Client: The most distinctive residue on this site is an aspartate in a helix of the target, with a second aspartate right beside it. The target is a DNA-packaging protein from Lactobacillus, and the binder is a nanobody, numbered straight along the chain shown.
Target sequence: MSIDDLKTKVDDVALRRAQDFFKLPPGVDESIVKMDILAARRKIMGEVGEDLDSFYDDNPIFQAAVLLDAYTHYNNRDKDSTAMIFEHPAYKNDINALKDDYRVMLELYGPDVGNDDG
Starting nanobody: QVQLVESGGGLVQPGRSLRLSCAASGYTLEYSSIAWYRQAPGKQRELVASIFRSGNTVYADSVKGRFTISRDNGKNTVYLQMNSLKPEDTAVYYCNVVGTDYWGQGTQVTVSS

Predicted structure:
Amino acid sequence: MSIDDLKTKVDDVALRRAQDFFKLPPGVDESIVKMDILAARRKIMGEVGEDLDSFYDDNPIFQAAVLLDAYTHYNNRDKDSTAMIFEHPAYKNDINALKDDYRVMLELYGPDVGNDDG
Amino acid sequence: QVQLVESGGGLVQPGRSLRLSCAASGYTLEYSSIAWYRQAPGKQRELVASIFRSGNTVYADSVKGRFTISRDNGKNTVYLQMNSLKPEDTAVYYCNVVGTDYWGQGTQVTVSS
Repeated sequence: MSIDDLKTKVDDVALRRAQDFFKLPPGVDESIVKMDILAARRKIMGEVGEDLDSFYDDNPIFQAAVLLDAYTHYNNRDKDSTAMIFEHPAYKNDINALKDDYRVMLELYGPDVGNDDG
Repeated sequence: QVQLVESGGGLVQPGRSLRLSCAASGYTLEYSSIAWYRQAPGKQRELVASIFRSGNTVYADSVKGRFTISRDNGKNTVYLQMNSLKPEDTAVYYCNVVGTDYWGQGTQVTVSS
């Protein structure tokens, strides 16, 4: 899937994976779950990078991070009036791994020059 | 104390093979992405290959199809199998834990007739 497709489309595989992770019966909250998946993808890709179309394809770390973030929003939706939102430690580790791997990929395949900020 | 030690370098004729090792102590390589870099005299250090925490591997175009990076988590070691070596592969090869300042001392590879 392209970066644009990841931002706008949730296929049946991604939806089923999230429903299984959330332990939801088939058909329950599909619209809400799709919304949480799309929001998680946009957040994570915005933090990691959006200049490499194939970087997220078949990436199990990205898939795990999406599930963790989407579940946090799904599970805490009714509690948000006093919002204490805590990132899961595995989520933080996944984001750091994605950033590291993204930097390597930019060095190899980016538009002539990798990011030099640091 | 984190220590990375490269080994396996040497002088070889063009077309031959070498296998580099990067063994770690004080750090568990399984949980990180590991990269091999090389630096030839008078040149900038360049990325050669990396193995990601996921197990996925990537290679610079100049070595793709000739070099293979792999990991043995039981030995806490990452390898670079270098086949069909060319004079252009002559460099000091370094391993690095991606995202950290942990580097090995380097191992010299010289490809010459």
How does the nanobody meet that acidic pair?

Consultant: Those are D100 and D101 of the target. In the starting model, binder S33 in CDR1 hydrogen-bonds to D101, while F52 in CDR2 and V98 in CDR3 lie over the same helix and reach V104. Next to them, framework Y37 bonds to target E107, and L47 and V58 cover the greasy L108. Everything said here about binding comes from computed structures, not from measurements.

Client: Take S33->A/R53->S/G99->S as the first mutant, spanning all three CDRs. How does it fare?

Consultant: It is predicted to bind more weakly, so the starting nanobody remains the working design. Before the change, R53 in CDR2 lies against target I61 and A97 and forms a salt bridge with D94, S33 bonds to D101, and G99 makes only light contact with D100 and R103. The mutant's placement is too uncertain to read new contacts. Serine at 53 cannot supply arginine's charge, which may contribute, but three mutations share the loss.

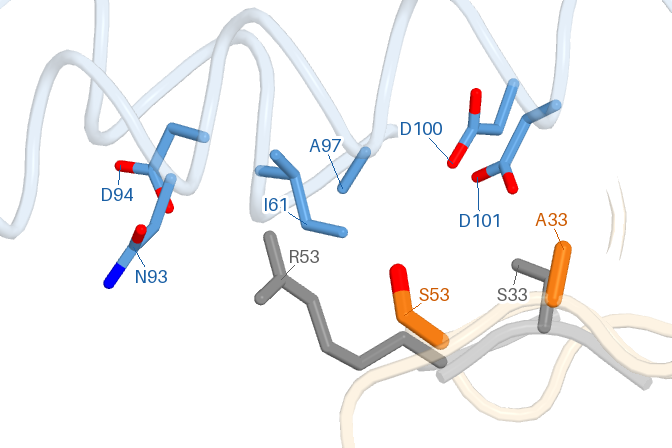
R53->S/S33->A, with the old side chains gray, the new ones orange and target residues including D94, D100 and D101 blue. Throughout, dashed lines are the polar contacts of just the one model drawn; only those that persist from model to model count as bonds in the text.

Client: What about R53->Y/Y59->W/G99->N?

Consultant: This mutant is expected to be a weaker binder, and the working design is unchanged. R53 again gives up its salt bridge to D94, this time for an aromatic ring. Y59, at the end of CDR2, starts with a hydrogen bond from its backbone to target Y109. No reliable pose shows what replaces these contacts. The missing positive charge is a plausible factor, though the three mutations cannot be separated.

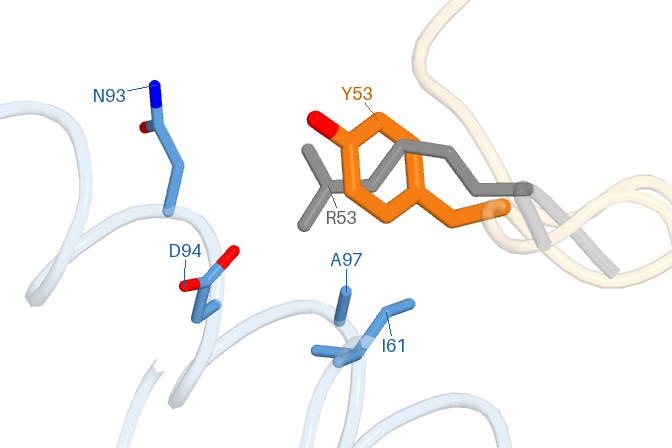
R53->Y beside target residues I61, N93, D94 and A97.

Client: And R53->Q alone?

Consultant: Predicted affinity stays about level, so the mutation is not carried forward. Glutamine is polar but uncharged, so the salt bridge to D94 goes, and only light contact remains with target I61, A97 and D101. Contacts this thin would suggest a loss, and they do not explain why the prediction holds steady.

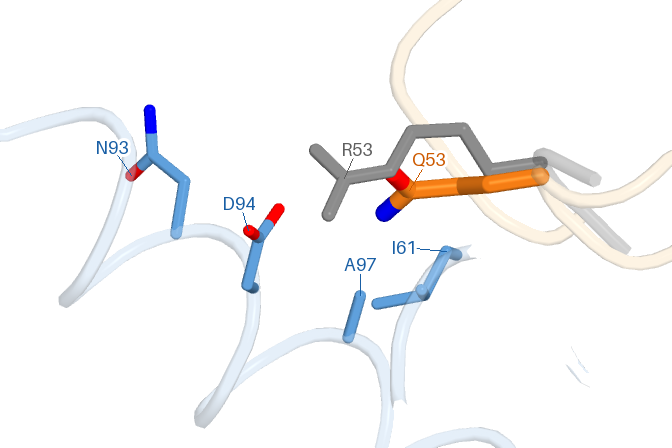
R53->Q beside target residues I61, N93, D94 and A97.

Client: Next is F52->K, in the middle of CDR2.

Consultant: That single mutation brings a large predicted loss, and F52 stays. The phenylalanine lies against target D101, V104 and M105. Lysine could in principle suit the aspartate, but it probably pays for placing a charge against the valine and methionine. The mutant has no dependable pose to confirm this.

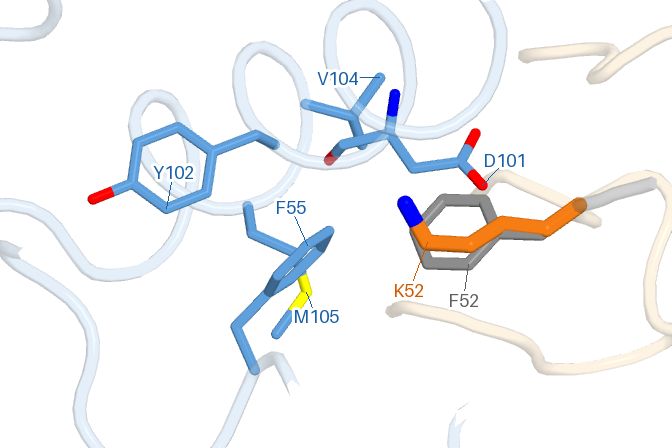
F52->K, laid onto the earlier design's pose, near target D101, V104 and M105.

Client: How does Y59->Q/V98->G/G99->L do?

Consultant: It is predicted to bind far more weakly, and the working design stands. V98 in CDR3 begins in contact with target D100 and V104, and glycine has no side chain to fill that place. This may be part of the problem, but Y59 and G99 change too, and the mutant's own contacts cannot be read with confidence.

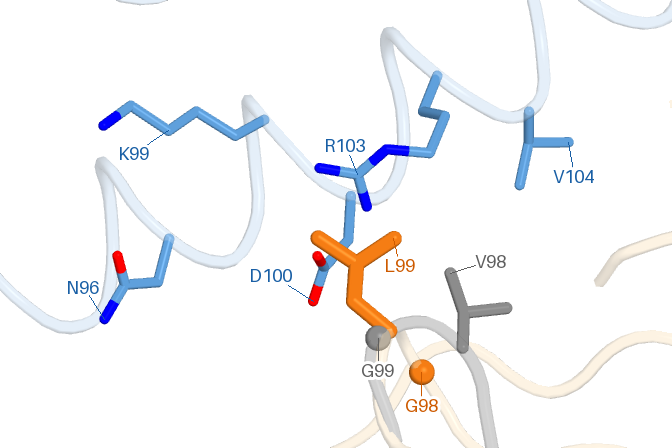
G99->L/V98->G, laid onto the earlier design's pose, near target D100, R103 and V104.

Client: R53->K keeps the positive charge. What is the outcome there?

Consultant: The mutation is expected to reduce affinity, so R53 is retained. Arginine starts with both its salt bridge to D94 and its contact with I61 and A97 on the target. Lysine has the same charge, so charge alone does not seem to be enough at this position. Without a trustworthy pose, the contacts cannot say what goes missing.

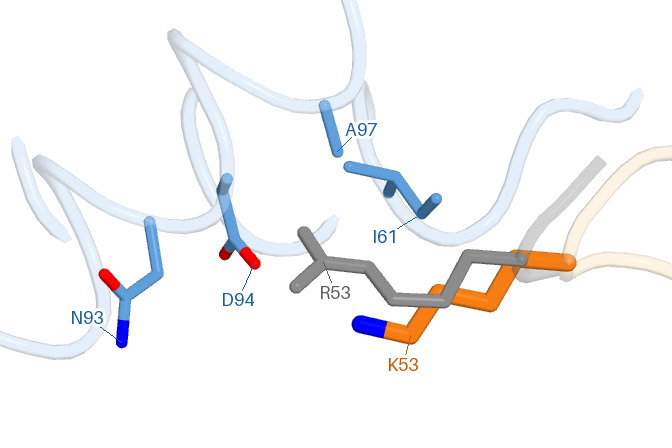
R53->K beside target residues I61, N93, D94 and A97.

Client: Now S33->M/F52->L/Y59->H.

Consultant: A large predicted loss, and none of the three is adopted. S33 has a hydrogen bond to target D101 that methionine's side chain is poorly suited to replace. F52 changes to a smaller greasy residue and Y59 to histidine in the same mutant, so the blame cannot be assigned. The modelled placement is again uncertain.

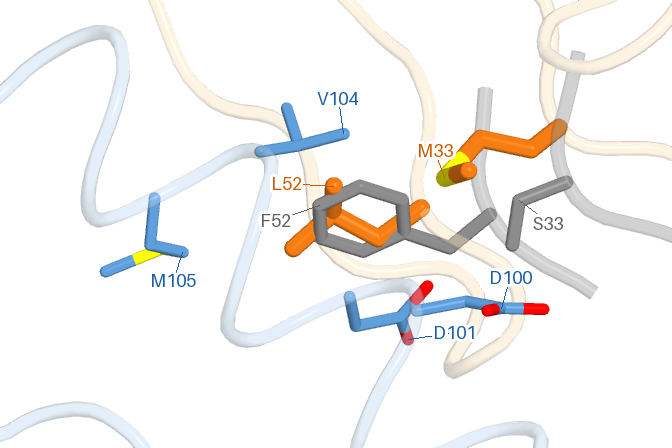
F52->L/S33->M near target D100, D101, V104 and M105.

Client: What does N56->K, toward the end of CDR2, do?

Consultant: It is expected to enhance affinity, and K56 joins the working design. N56 only grazes target D58, and K56 makes no lasting contact of its own. Elsewhere, the salt bridge of binder R53 moves from D94 to D100. An added positive charge near an acidic surface may help at a distance, but the direct contacts do not prove it.

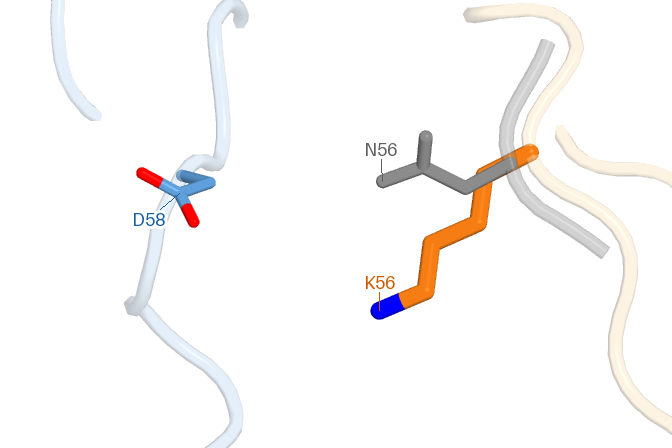
N56->K near target D58.

Client: On that background, consider S33->A/F52->L/G99->S.

Consultant: This mutant is predicted to bind more tightly, and all three mutations are carried forward. A33 loses the hydrogen bond to D101 and touches the aspartates only lightly. L52 keeps F52's contacts with D101, V104 and M105, while S99 gains a hydrogen bond to D100. The backbones of R53 and S54 now bond to D101 as well. These new polar links may outweigh the lost one, but the gain belongs to the trio.

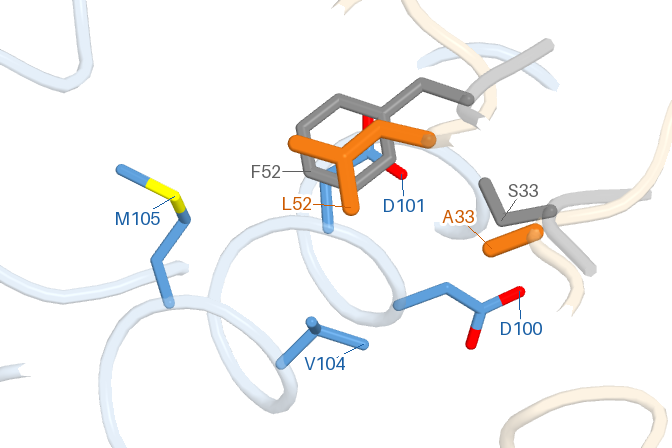
F52->L/S33->A near target D100, D101, V104 and M105.

Client: And R53->N/T100->I, in CDR2 and CDR3?

Consultant: There is a further predicted gain, and both mutations enter the working design. R53 gives up its salt bridge to D100 and its hydrogen bond to N93. In return, N53's side chain bonds to D101 and to the backbone of A97, while its own backbone keeps a bond to D101. A short polar side chain appears to suit this spot. Position 100 has no lasting target contact before or after, so the share owed to I100 is unknown.

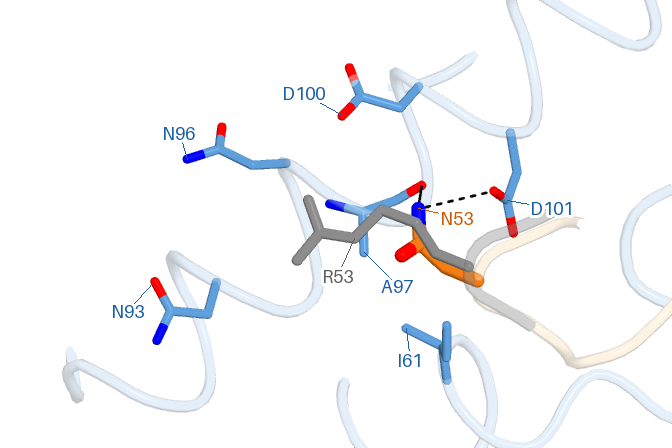
R53->N near target N93, A97, D100 and D101.

Client: Does Y59->H alone change anything?

Consultant: Predicted binding is essentially unchanged, so Y59 stays. The hydrogen bond to target Y109 comes from the binder's backbone, and it persists with histidine. That probably explains why this side chain can be exchanged at little cost.

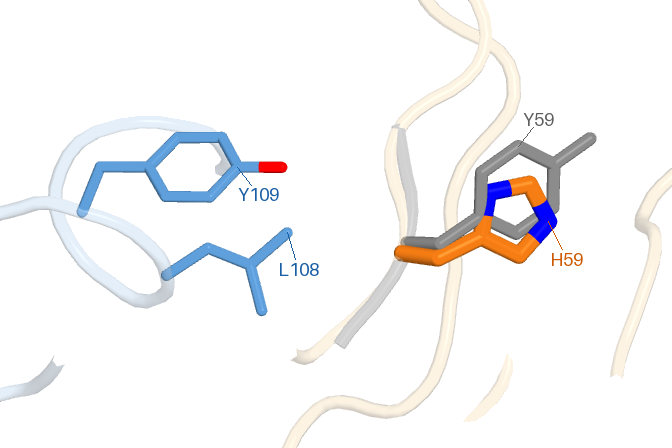
Y59->H near target L108 and Y109.

Client: How about S50->K/Y59->R/V98->A?

Consultant: It is predicted to weaken binding severely, and the working design is kept. S50, at the start of CDR2, and its lysine replacement both touch V104 only lightly, and the backbone bond at 59 survives. A98, however, loses V98's contact with D100 and V104, and binder Y37 and L47 lose their contacts with E107. Alanine may simply be too small at 98, but the mutant does not isolate it.

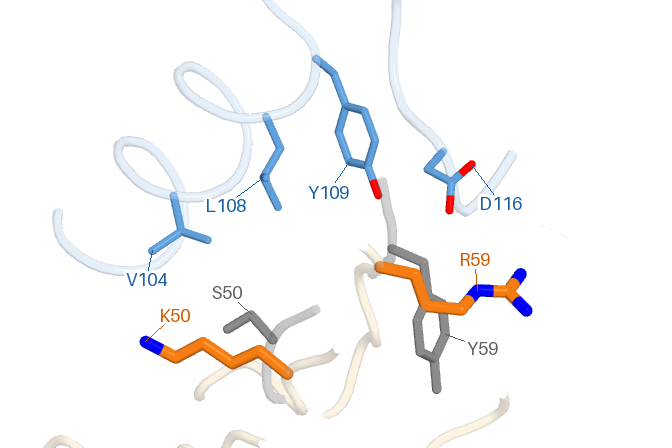
Y59->R/S50->K near target V104, L108, Y109 and D116.

Client: Then A33->R/V98->F, which adds bulk in CDR1 and CDR3.

Consultant: This one is expected to be a much weaker binder, and neither mutation is kept. R33 gains contact with V104, whereas F98 still meets D100 but no longer V104. Y37 also loses its hydrogen bond and its contact with E107. The extra size probably disturbs the fit, though either mutation could be responsible.

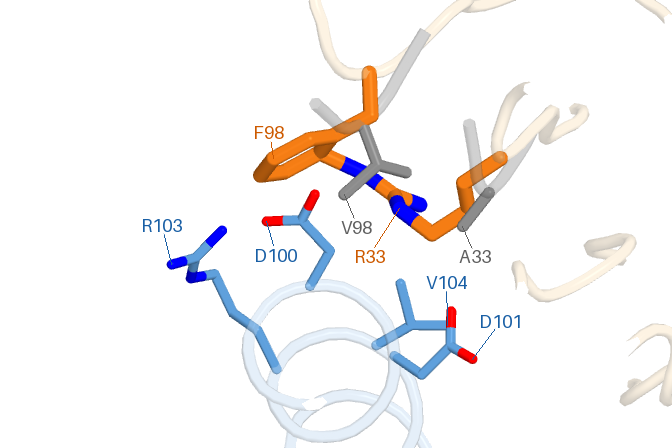
V98->F/A33->R near target D100, D101, R103 and V104.

Client: What happens with S50->I/N53->G/Y59->M?

Consultant: Another large predicted loss, and the working design holds. I50 gains contact with V104, and binder Y31 reaches I61. Against that, G53 keeps only its backbone bond to D101, M59 loses the link to Y109, and Y37 and L47 come away from E107. Glycine has no side chain to replace asparagine's polar bonds, which may account for part of the loss.

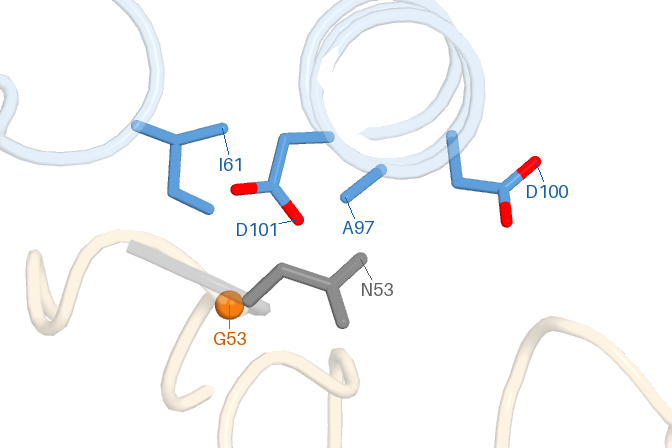
N53->G near target I61, A97, D100 and D101.

Client: S50->R on its own?

Consultant: That mutation alone is predicted to weaken binding greatly, so S50 remains. The serine makes only slight contact with V104, so the lost contact cannot explain the size of the drop. A large charged side chain may not fit beside that valine, but there is no reliable pose to show it.

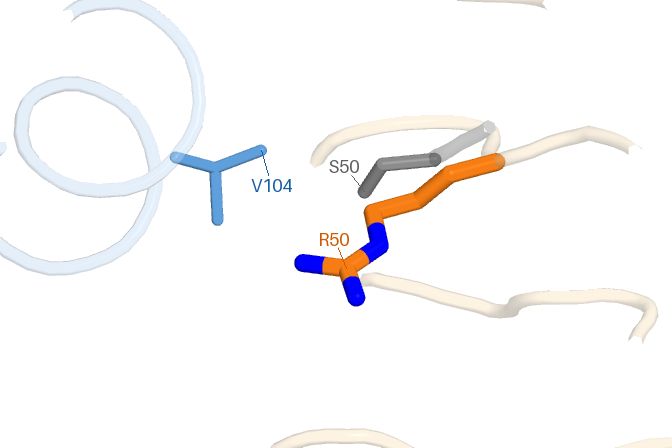
S50->R near target V104.

Client: And Y31->N/N53->S?

Consultant: It is predicted to bind more weakly, and the working design does not change. Residue 31 in CDR1 has no lasting target contact in either form. S53 keeps both hydrogen bonds to D101 and its contact with A97, but loses the side-chain bond to A97's backbone. Serine's shorter reach may matter, although Y31->N is not ruled out as a cause.

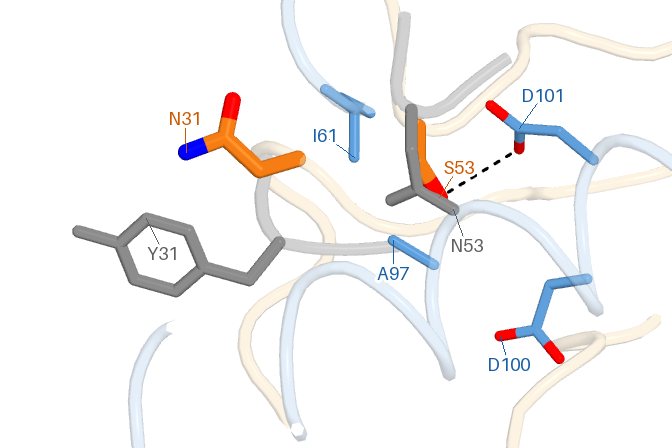
N53->S/Y31->N near target I61, A97, D100 and D101.

Client: Which design stands at the end?

Consultant: The best is the one carrying S33->A/F52->L/R53->N/N56->K/G99->S/T100->I, with a large predicted gain over the start and a confidently modelled interface.
Final nanobody: QVQLVESGGGLVQPGRSLRLSCAASGYTLEYSAIAWYRQAPGKQRELVASILNSGKTVYADSVKGRFTISRDNGKNTVYLQMNSLKPEDTAVYYCNVVSIDYWGQGTQVTVSS

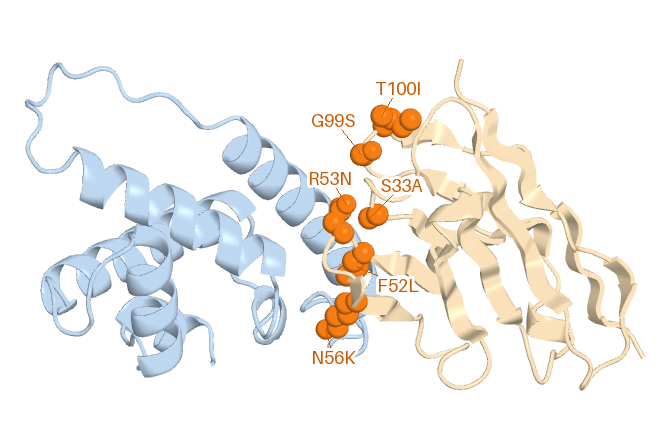
The whole final complex, with the target pale blue, the binder pale orange and the side chains that differ from the start shown as orange spheres.

Client: So what does this target want from a binder?

Consultant: The predictions favor a greasy core with polar groups around it. At 52, a greasy side chain faces V104 and M105: leucine keeps phenylalanine's contacts, while lysine is strongly disfavored. At 98, valine is the safest choice, since glycine, alanine and phenylalanine all appear in much weaker mutants, though never alone.

At 53, asparagine serves D101 and A97 best so far, with its credit shared with I100. Glutamine merely matches the original arginine, lysine is worse, and serine, tyrosine and glycine occur only in losing combinations. Serine at 99 can bond to D100, but it appears in both a stronger and a weaker mutant. Lysine at 56 is favored on its own.

Keep 50 small: arginine alone is costly, and lysine and isoleucine fall in losing groups. At 33, alanine is acceptable in a winning trio, while methionine and arginine appear only in poor company. At 59 the backbone bond to Y109 matters more than the ring, as histidine shows. Y37, L47 and V58 are never mutated, but their contacts with E107 and L108 look worth preserving, because several much weaker mutants lose the hold on E107.